# Shaping a nanobody interface on the ribonuclease P protein

A surface that mixes charged side chains, exposed backbone and nonpolar patches poses a difficult chemical problem: a binder must cover the nonpolar groups while replacing the hydrogen bonds that the polar groups make with water. The site considered here, on the ribonuclease P protein component from Bacillota, is such a surface, formed from helices, a strand and adjoining loops. All structures and binding changes described below came from prediction, with no laboratory measurement.

Target sequence: MKFSVSMKKNHEFRRLYAKGKSAATPSLVVYFRQTNRDYNKLGVTVSTKVGNAVKRNLVRRRLREIYRLNEERIPKGIDMVVVARQKSPYVSYAELEKAYLYACSRLQILSDLPKSGDNG

Starting nanobody (VHH): QVQLVESGGGLVQPGGSLRLSCAASGRGFRKLPMNWVRQPPGKGLEWVSGITARHGISVYADSVEGRFTIIRDNDKKMVYLQMTSLKTEDTAVYYCAKDNYSQNYGPDGFTSEGQGTQVTVSS

Structure prediction before any mutation:
Amino acid sequence: MKFSVSMKKNHEFRRLYAKGKSAATPSLVVYFRQTNRDYNKLGVTVSTKVGNAVKRNLVRRRLREIYRLNEERIPKGIDMVVVARQKSPYVSYAELEKAYLYACSRLQILSDLPKSGDNG
Amino acid sequence: QVQLVESGGGLVQPGGSLRLSCAASGRGFRKLPMNWVRQPPGKGLEWVSGITARHGISVYADSVEGRFTIIRDNDKKMVYLQMTSLKTEDTAVYYCAKDNYSQNYGPDGFTSEGQGTQVTVSS
Repeated sequence: MKFSVSMKKNHEFRRLYAKGKSAATPSLVVYFRQTNRDYNKLGVTVSTKVGNAVKRNLVRRRLREIYRLNEERIPKGIDMVVVARQKSPYVSYAELEKAYLYACSRLQILSDLPKSGDNG
Repeated sequence: QVQLVESGGGLVQPGGSLRLSCAASGRGFRKLPMNWVRQPPGKGLEWVSGITARHGISVYADSVEGRFTIIRDNDKKMVYLQMTSLKTEDTAVYYCAKDNYSQNYGPDGFTSEGQGTQVTVSS
């Protein structure tokens, strides 16, 4: 990741759930809040209700990859938590990515796609 | 305020197609995420689909994924729901709804002000 680190501390997650803005989809929820930092923290929450350890690890890996591949479309200086919902292991990667981008767009934290001349 | 008027409903056989229209008037349509919700007979509101304002990203309820397409036209201030492979379970009054920026996509997170349009799927 270029400007993001993993969110580690439980109180950071709890603060975001309590005070952050959020957008839900059938497969995931995105929480975010603005900070004074010039980098991001990303948390991914996948509860035991999502499935066994194999399913939870798959979903977690996919959500981190989706964030990583779209990181440059997200503002610097935010904290974000992506919460997987129970159906997340049963939707395709493409559907999960679309849900993530939908949530970010609803929250007004998604920029436009790069234009020609930028192979990015 | 944005005012919403639904149209395009009707009676159709299973497997058939319909295109619902939602005409918006007033200011601010281009910045509002838009949704379709429906109320089946004797039941509460059920979210069907949503589309974001800026990026046009759409999502669908499982029951309609692959069969319905939400489309928005900011220039005409229109939202459409293209429905195909209709089933009797799709029988409902359909409402166009504004997104209230709720934490959930359930009916409490959407504002519907139109009379809706009736879709009846029957053999």

Numbering runs sequentially along each chain, without an antibody scheme. In the starting model, binder Thr52, Ile57 and Val59 lay against the target helix bearing Lys98, Leu101, Tyr102 and Ser105, while binder Trp47 and Tyr105 together covered target Ala24 to Pro26. Binder Arg54, Asp62 and Asp99 formed salt bridges with target Asp112, Lys87 and Arg106, respectively. Each round was compared with the working design, meaning the best sequence up to that point.

## 1. H55Y

The mutation H55Y was predicted to diminish binding and was discarded. Binder His55 had hydrogen-bonded to target Ser105 and to the backbone of Leu110 and Ser111, in the loop after the helix. The variant could not be placed confidently on the target. The longer tyrosine probably could not reproduce those bonds in this setting.

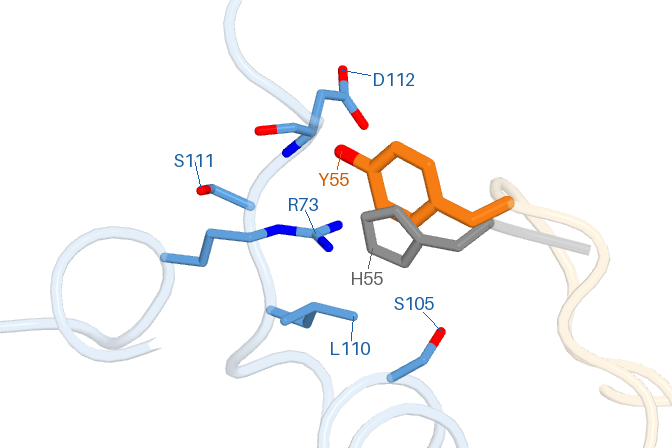
H55Y laid onto the earlier pose, with the old side chain in gray, the new one in orange and target Arg73, Ser105, Leu110, Ser111 and Asp112 in blue. In every panel, a dashed line is a polar contact in that particular model; the text counts only contacts that most of the models share.

## 2. S58T

With S58T, the modelled interaction became weaker, so the starting sequence was retained. Binder Ser58 had used its backbone to hydrogen-bond to target Lys98, and no reliable complex emerged after the mutation. Threonine keeps both that backbone and a hydroxyl, so the contact alone did not explain the loss.

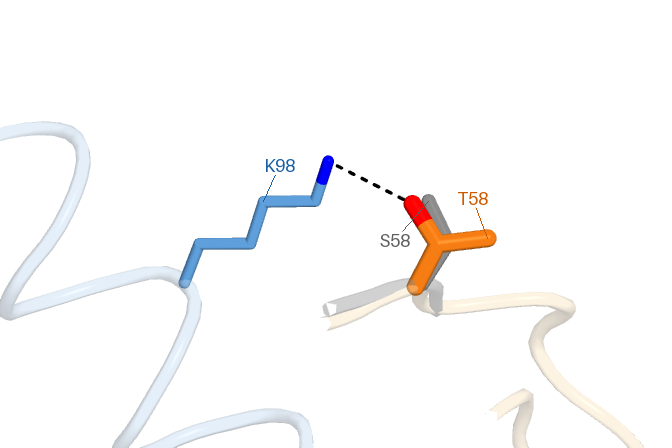
S58T beside target Lys98.

## 3. Q103R

Q103R was predicted to boost binding and entered the working design. Binder Gln103 had only grazed target Gly20, Ser22 and Ala24, whereas arginine formed a hydrogen bond to the backbone of target Tyr17. Its longer reach and guanidinium donors plausibly suited an exposed carbonyl, which can accept a hydrogen bond even in a region rich in basic residues.

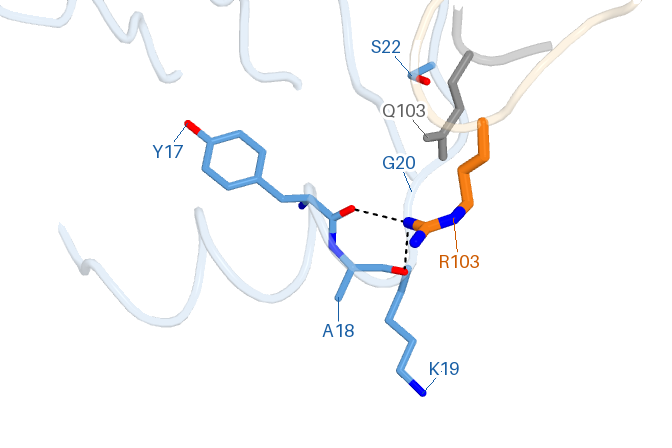
Q103R with target Tyr17, Ala18, Lys19, Gly20 and Ser22.

## 4. H55F

The calculation disfavored H55F, and it was not adopted in this round. In the working design, binder His55 hydrogen-bonded to target Ser105, Asp112 and the backbone of Leu110. A phenyl ring cannot make these bonds, and the variant's placement was uncertain. In this background, any added packing apparently failed to compensate.

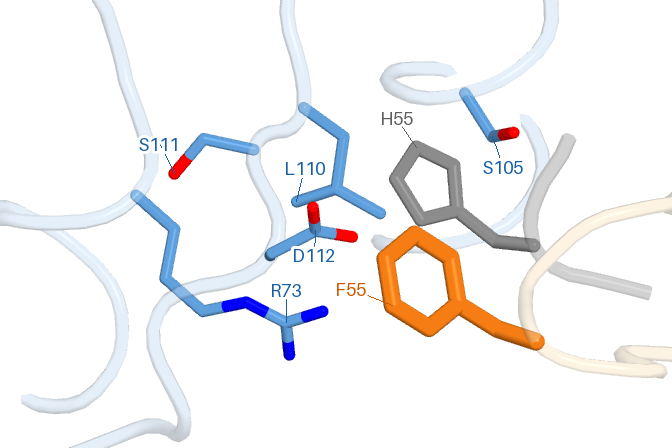
H55F among target Arg73, Ser105, Leu110, Ser111 and Asp112.

## 5. I51M+S58F

The double mutant I51M+S58F was predicted to bind far more weakly, and both mutations were dropped. Binder Ile51 had made marginal contact with target Tyr102, and binder Ser58 had hydrogen-bonded to target Lys98. The variant had no dependable binding geometry. Exchanging a small polar residue for a bulky ring may have crowded the helix, but the effect of the methionine could not be separated.

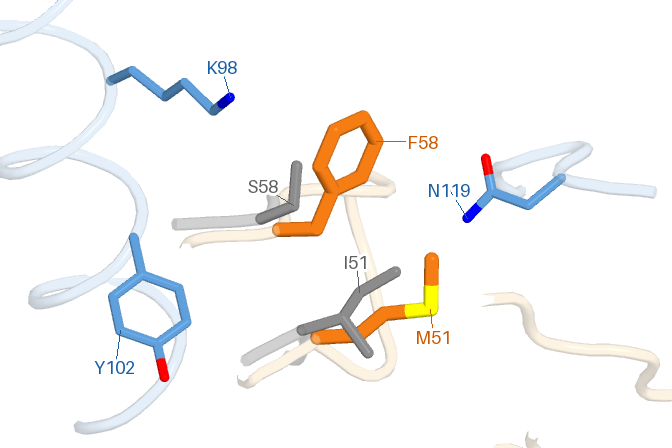
I51M+S58F with target Lys98, Tyr102 and Asn119.

## 6. R54D

R54D was expected to reduce affinity and was set aside. Binder Arg54 had formed a salt bridge with Asp112 in the target loop, and the model could not settle on a position for the mutant. Reversing the charge presumably removed that attraction and may have brought like charges together.

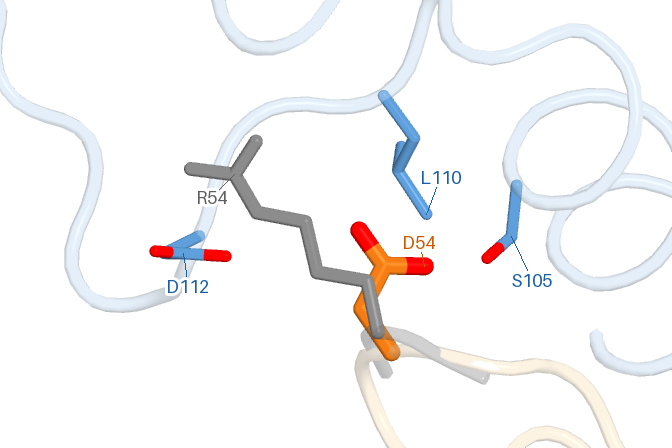
R54D laid onto the earlier pose, near target Ser105, Leu110 and Asp112.

## 7. D99L

The modelled interaction became much weaker with D99L, so aspartate was kept. Binder Asp99 had paired with Arg106 on the target helix, whereas the leucine variant yielded no trustworthy complex. Leucine is branched like aspartate but has neither charge nor side-chain acceptors, and probably left the arginine without a partner.

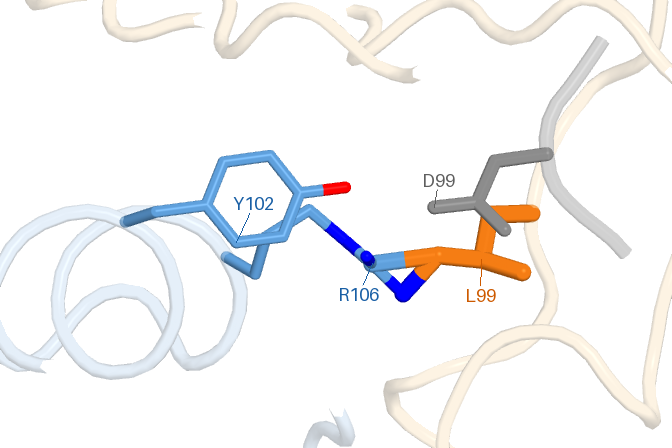
D99L next to target Tyr102 and Arg106.

## 8. R54L+I57V

R54L+I57V was strongly disfavored by the calculation, leaving the working design unchanged. Binder Arg54 had paired with target Asp112, and binder Ile57 had rested against target Lys98, Leu101 and Tyr102. The variant's orientation was unresolved. One mutation removed a charge and the other shortened a nonpolar side chain, and either or both could have caused the decline.

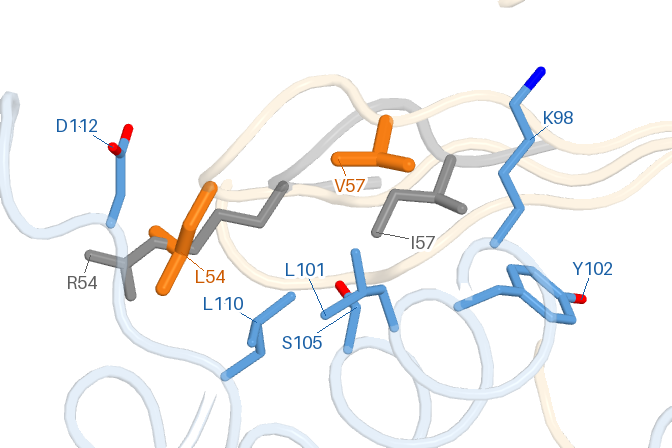
R54L+I57V with target Lys98, Leu101, Tyr102, Ser105, Leu110 and Asp112.

## 9. S58T+R103N

Together, S58T+R103N were predicted to diminish binding, and neither was kept. Binder Thr58 preserved the serine's hydrogen bond to target Lys98. Binder Asn103, however, lost the arginine's bond to the backbone of target Tyr17 and merely brushed Ser22. This suggested that reach mattered at position 103, although S58T had been unfavorable alone and may have contributed.

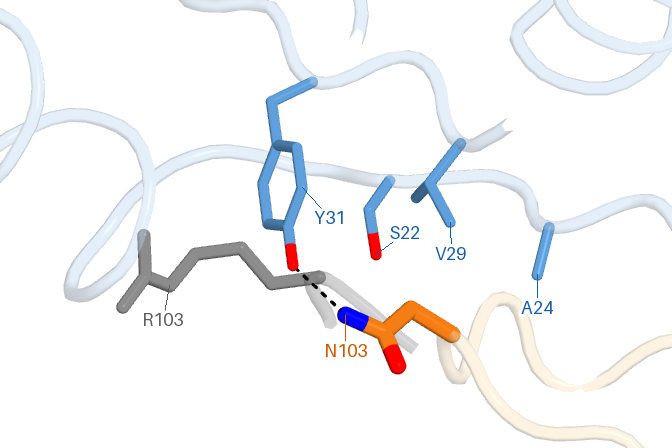
R103N, with the old binder laid onto the new pose, near target Ser22, Ala24, Val29 and Tyr31.

## 10. P33N

P33N was expected to enhance affinity greatly and joined Q103R in the working design. Binder Pro33 had made no consistent contact with the target. Asparagine lay against target Arg106 and hydrogen-bonded to its backbone. Unlike proline, it can donate hydrogen bonds, and the gain probably reflected a firmer hold on a residue already engaged by binder Asp99.

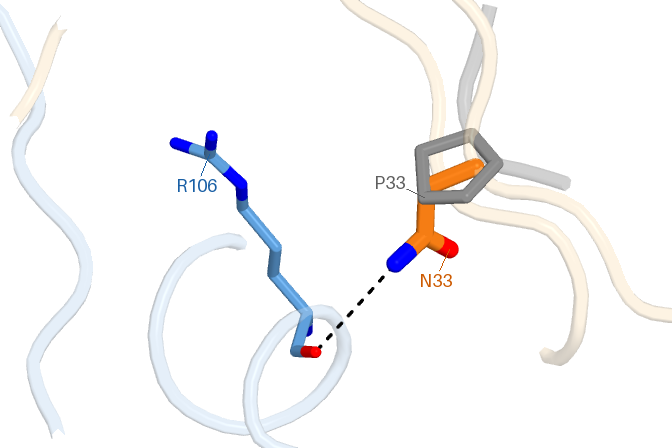
P33N beside target Arg106.

## 11. H55F+P107L

The H55F+P107L variant was predicted to bind much more tightly, and both mutations were carried forward. Binder Phe55 gave up the histidine's hydrogen bonds and packed along target Leu110, Ser111 and Asp112. Binder Leu107 extended the proline's contact with target Ala24 to Thr25 and Pro26. Elsewhere, binder Arg103 gained hydrogen bonds to the backbone of target Lys19 and Gly20. The binder's own backbone gained a bond from Arg54 to target Ser105 and lost that from Ser58 to target Lys98.

H55F alone had been disfavored in round 4, before Asn33 was present. The leucine may have outweighed a cost at position 55, or the new background may have suited phenylalanine better. Without a test of P107L alone, neither mutation could be given the credit.

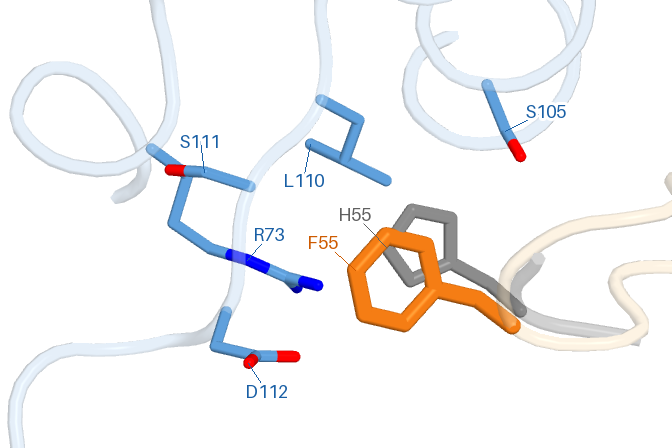
H55F with target Arg73, Ser105, Leu110, Ser111 and Asp112.

## 12. I57N

I57N made the modelled interaction far weaker and was rejected. Binder Ile57 had nestled against target Lys98, Leu101 and Tyr102, but asparagine only skimmed Tyr102. Backbone hydrogen bonds from binder Arg54 and Tyr105 to target Ser105 and Arg106, respectively, also disappeared, as did the packing of binder Asp62 against target Lys87. A polar amide apparently suited this nonpolar patch poorly, loosening the wider interface.

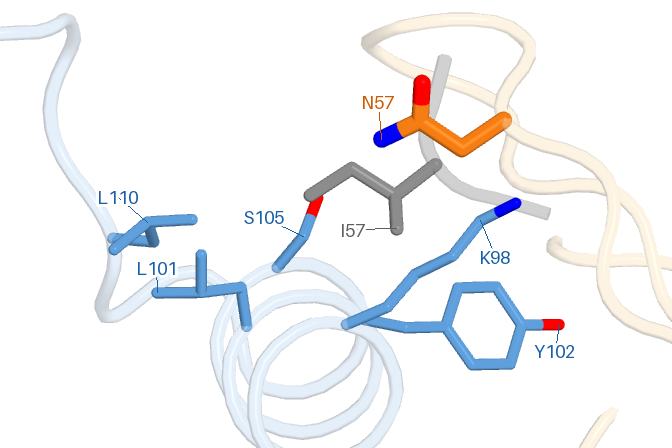
I57N facing target Lys98, Leu101, Tyr102, Ser105 and Leu110.

## 13. D99S

D99S was predicted to diminish binding sharply and was not retained. It removed the binder carboxylate that paired with target Arg106, and the resulting complex could not be modelled with confidence. Since small, polar serine and nonpolar leucine both fared poorly, the negative charge was the likely requirement.

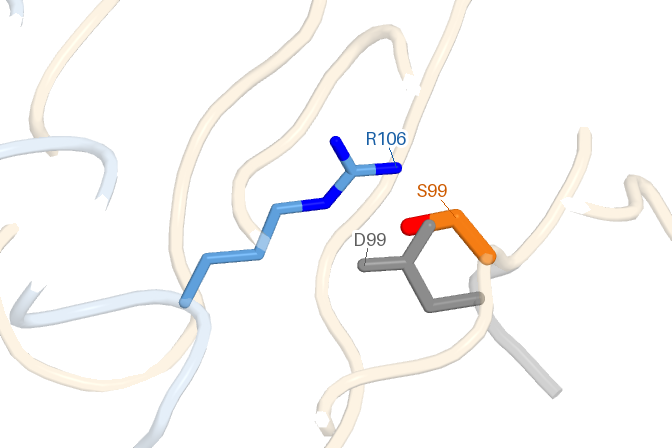
D99S laid onto the earlier pose, beside target Arg106.

## 14. G50L

The calculation heavily disfavored G50L, so glycine remained. Binder Gly50 had been in faint contact with target Tyr102, and no convincing arrangement was found for the mutant. Leucine may have had too little room, or may have disturbed the nanobody's own structure. Sparse contact need not indicate a cavity that can be filled.

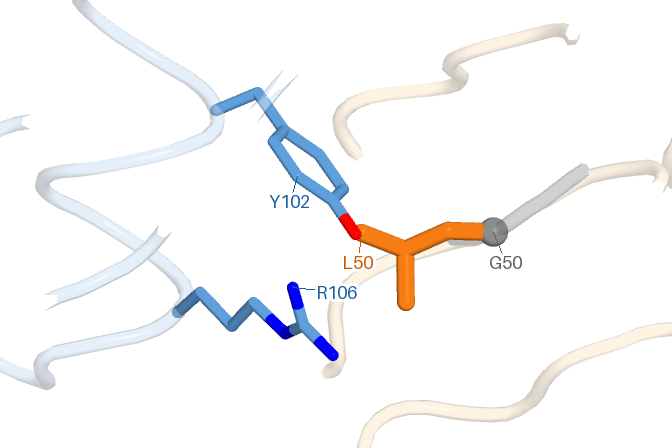
G50L laid onto the earlier pose, near target Tyr102 and Arg106.

## 15. F110Y

F110Y was expected to reduce affinity substantially and was discarded. Binder Phe110 had lightly touched target Arg106, while tyrosine made no persistent target contact. The salt bridge between binder Arg54 and target Asp112 was also lost. The added hydroxyl may have shifted the binder indirectly, but the local contacts did not account for so large an effect.

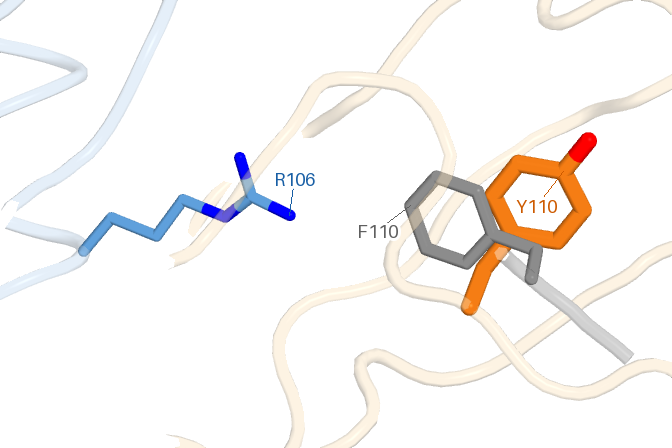
F110Y near target Arg106.

## The resulting design and the preferences of the site

The best design carried P33N+H55F+Q103R+P107L. It was predicted to bind far more tightly than the starting nanobody, and its interface was modelled with confidence.

Final sequence: QVQLVESGGGLVQPGGSLRLSCAASGRGFRKLNMNWVRQPPGKGLEWVSGITARFGISVYADSVEGRFTIIRDNDKKMVYLQMTSLKTEDTAVYYCAKDNYSRNYGLDGFTSEGQGTQVTVSS

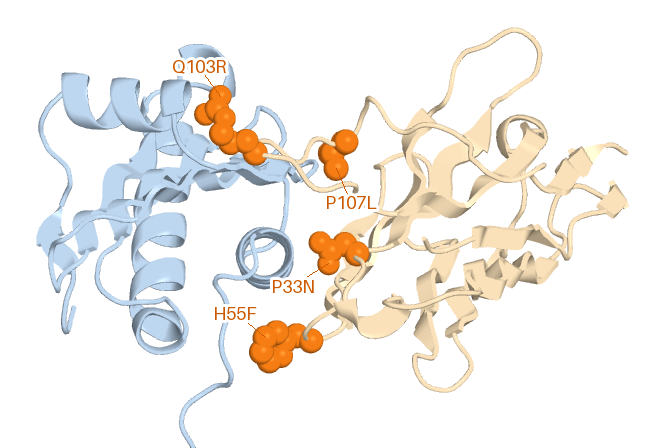
The whole final complex, with the target in pale blue, the binder in pale orange and the side chains that differ from the start as orange spheres.

Along the target helix, the predictions favored a binder that surrounded Arg106 with polar partners: a carboxylate at position 99 for its charge and an asparagine at 33 for its backbone. They also favored nonpolar isoleucine at binder position 57 against target Lys98, Leu101 and Tyr102. In the following loop, target Asp112 was best served by arginine at binder position 54, while phenylalanine at 55 was favored only in the company of binder Asn33 and Leu107.

Around the target strand, the preferred design used a long hydrogen-bond donor, binder Arg103, to reach the backbone of target Ala18, Lys19 and Gly20, and nonpolar binder Leu107 to cover target Ala24 to Pro26. Binder Tyr105 paired backbone to backbone with target Ser22 and Ala24, although it was never varied, nor were the contacting binder residues Trp47, Thr52, Val59 and Asp62.

The predictions argued against removing the binder's charge at position 99, reversing it at 54 or making 57 polar. They likewise favored keeping binder Gly50 and Ser58 small and leaving Phe110 without a hydroxyl.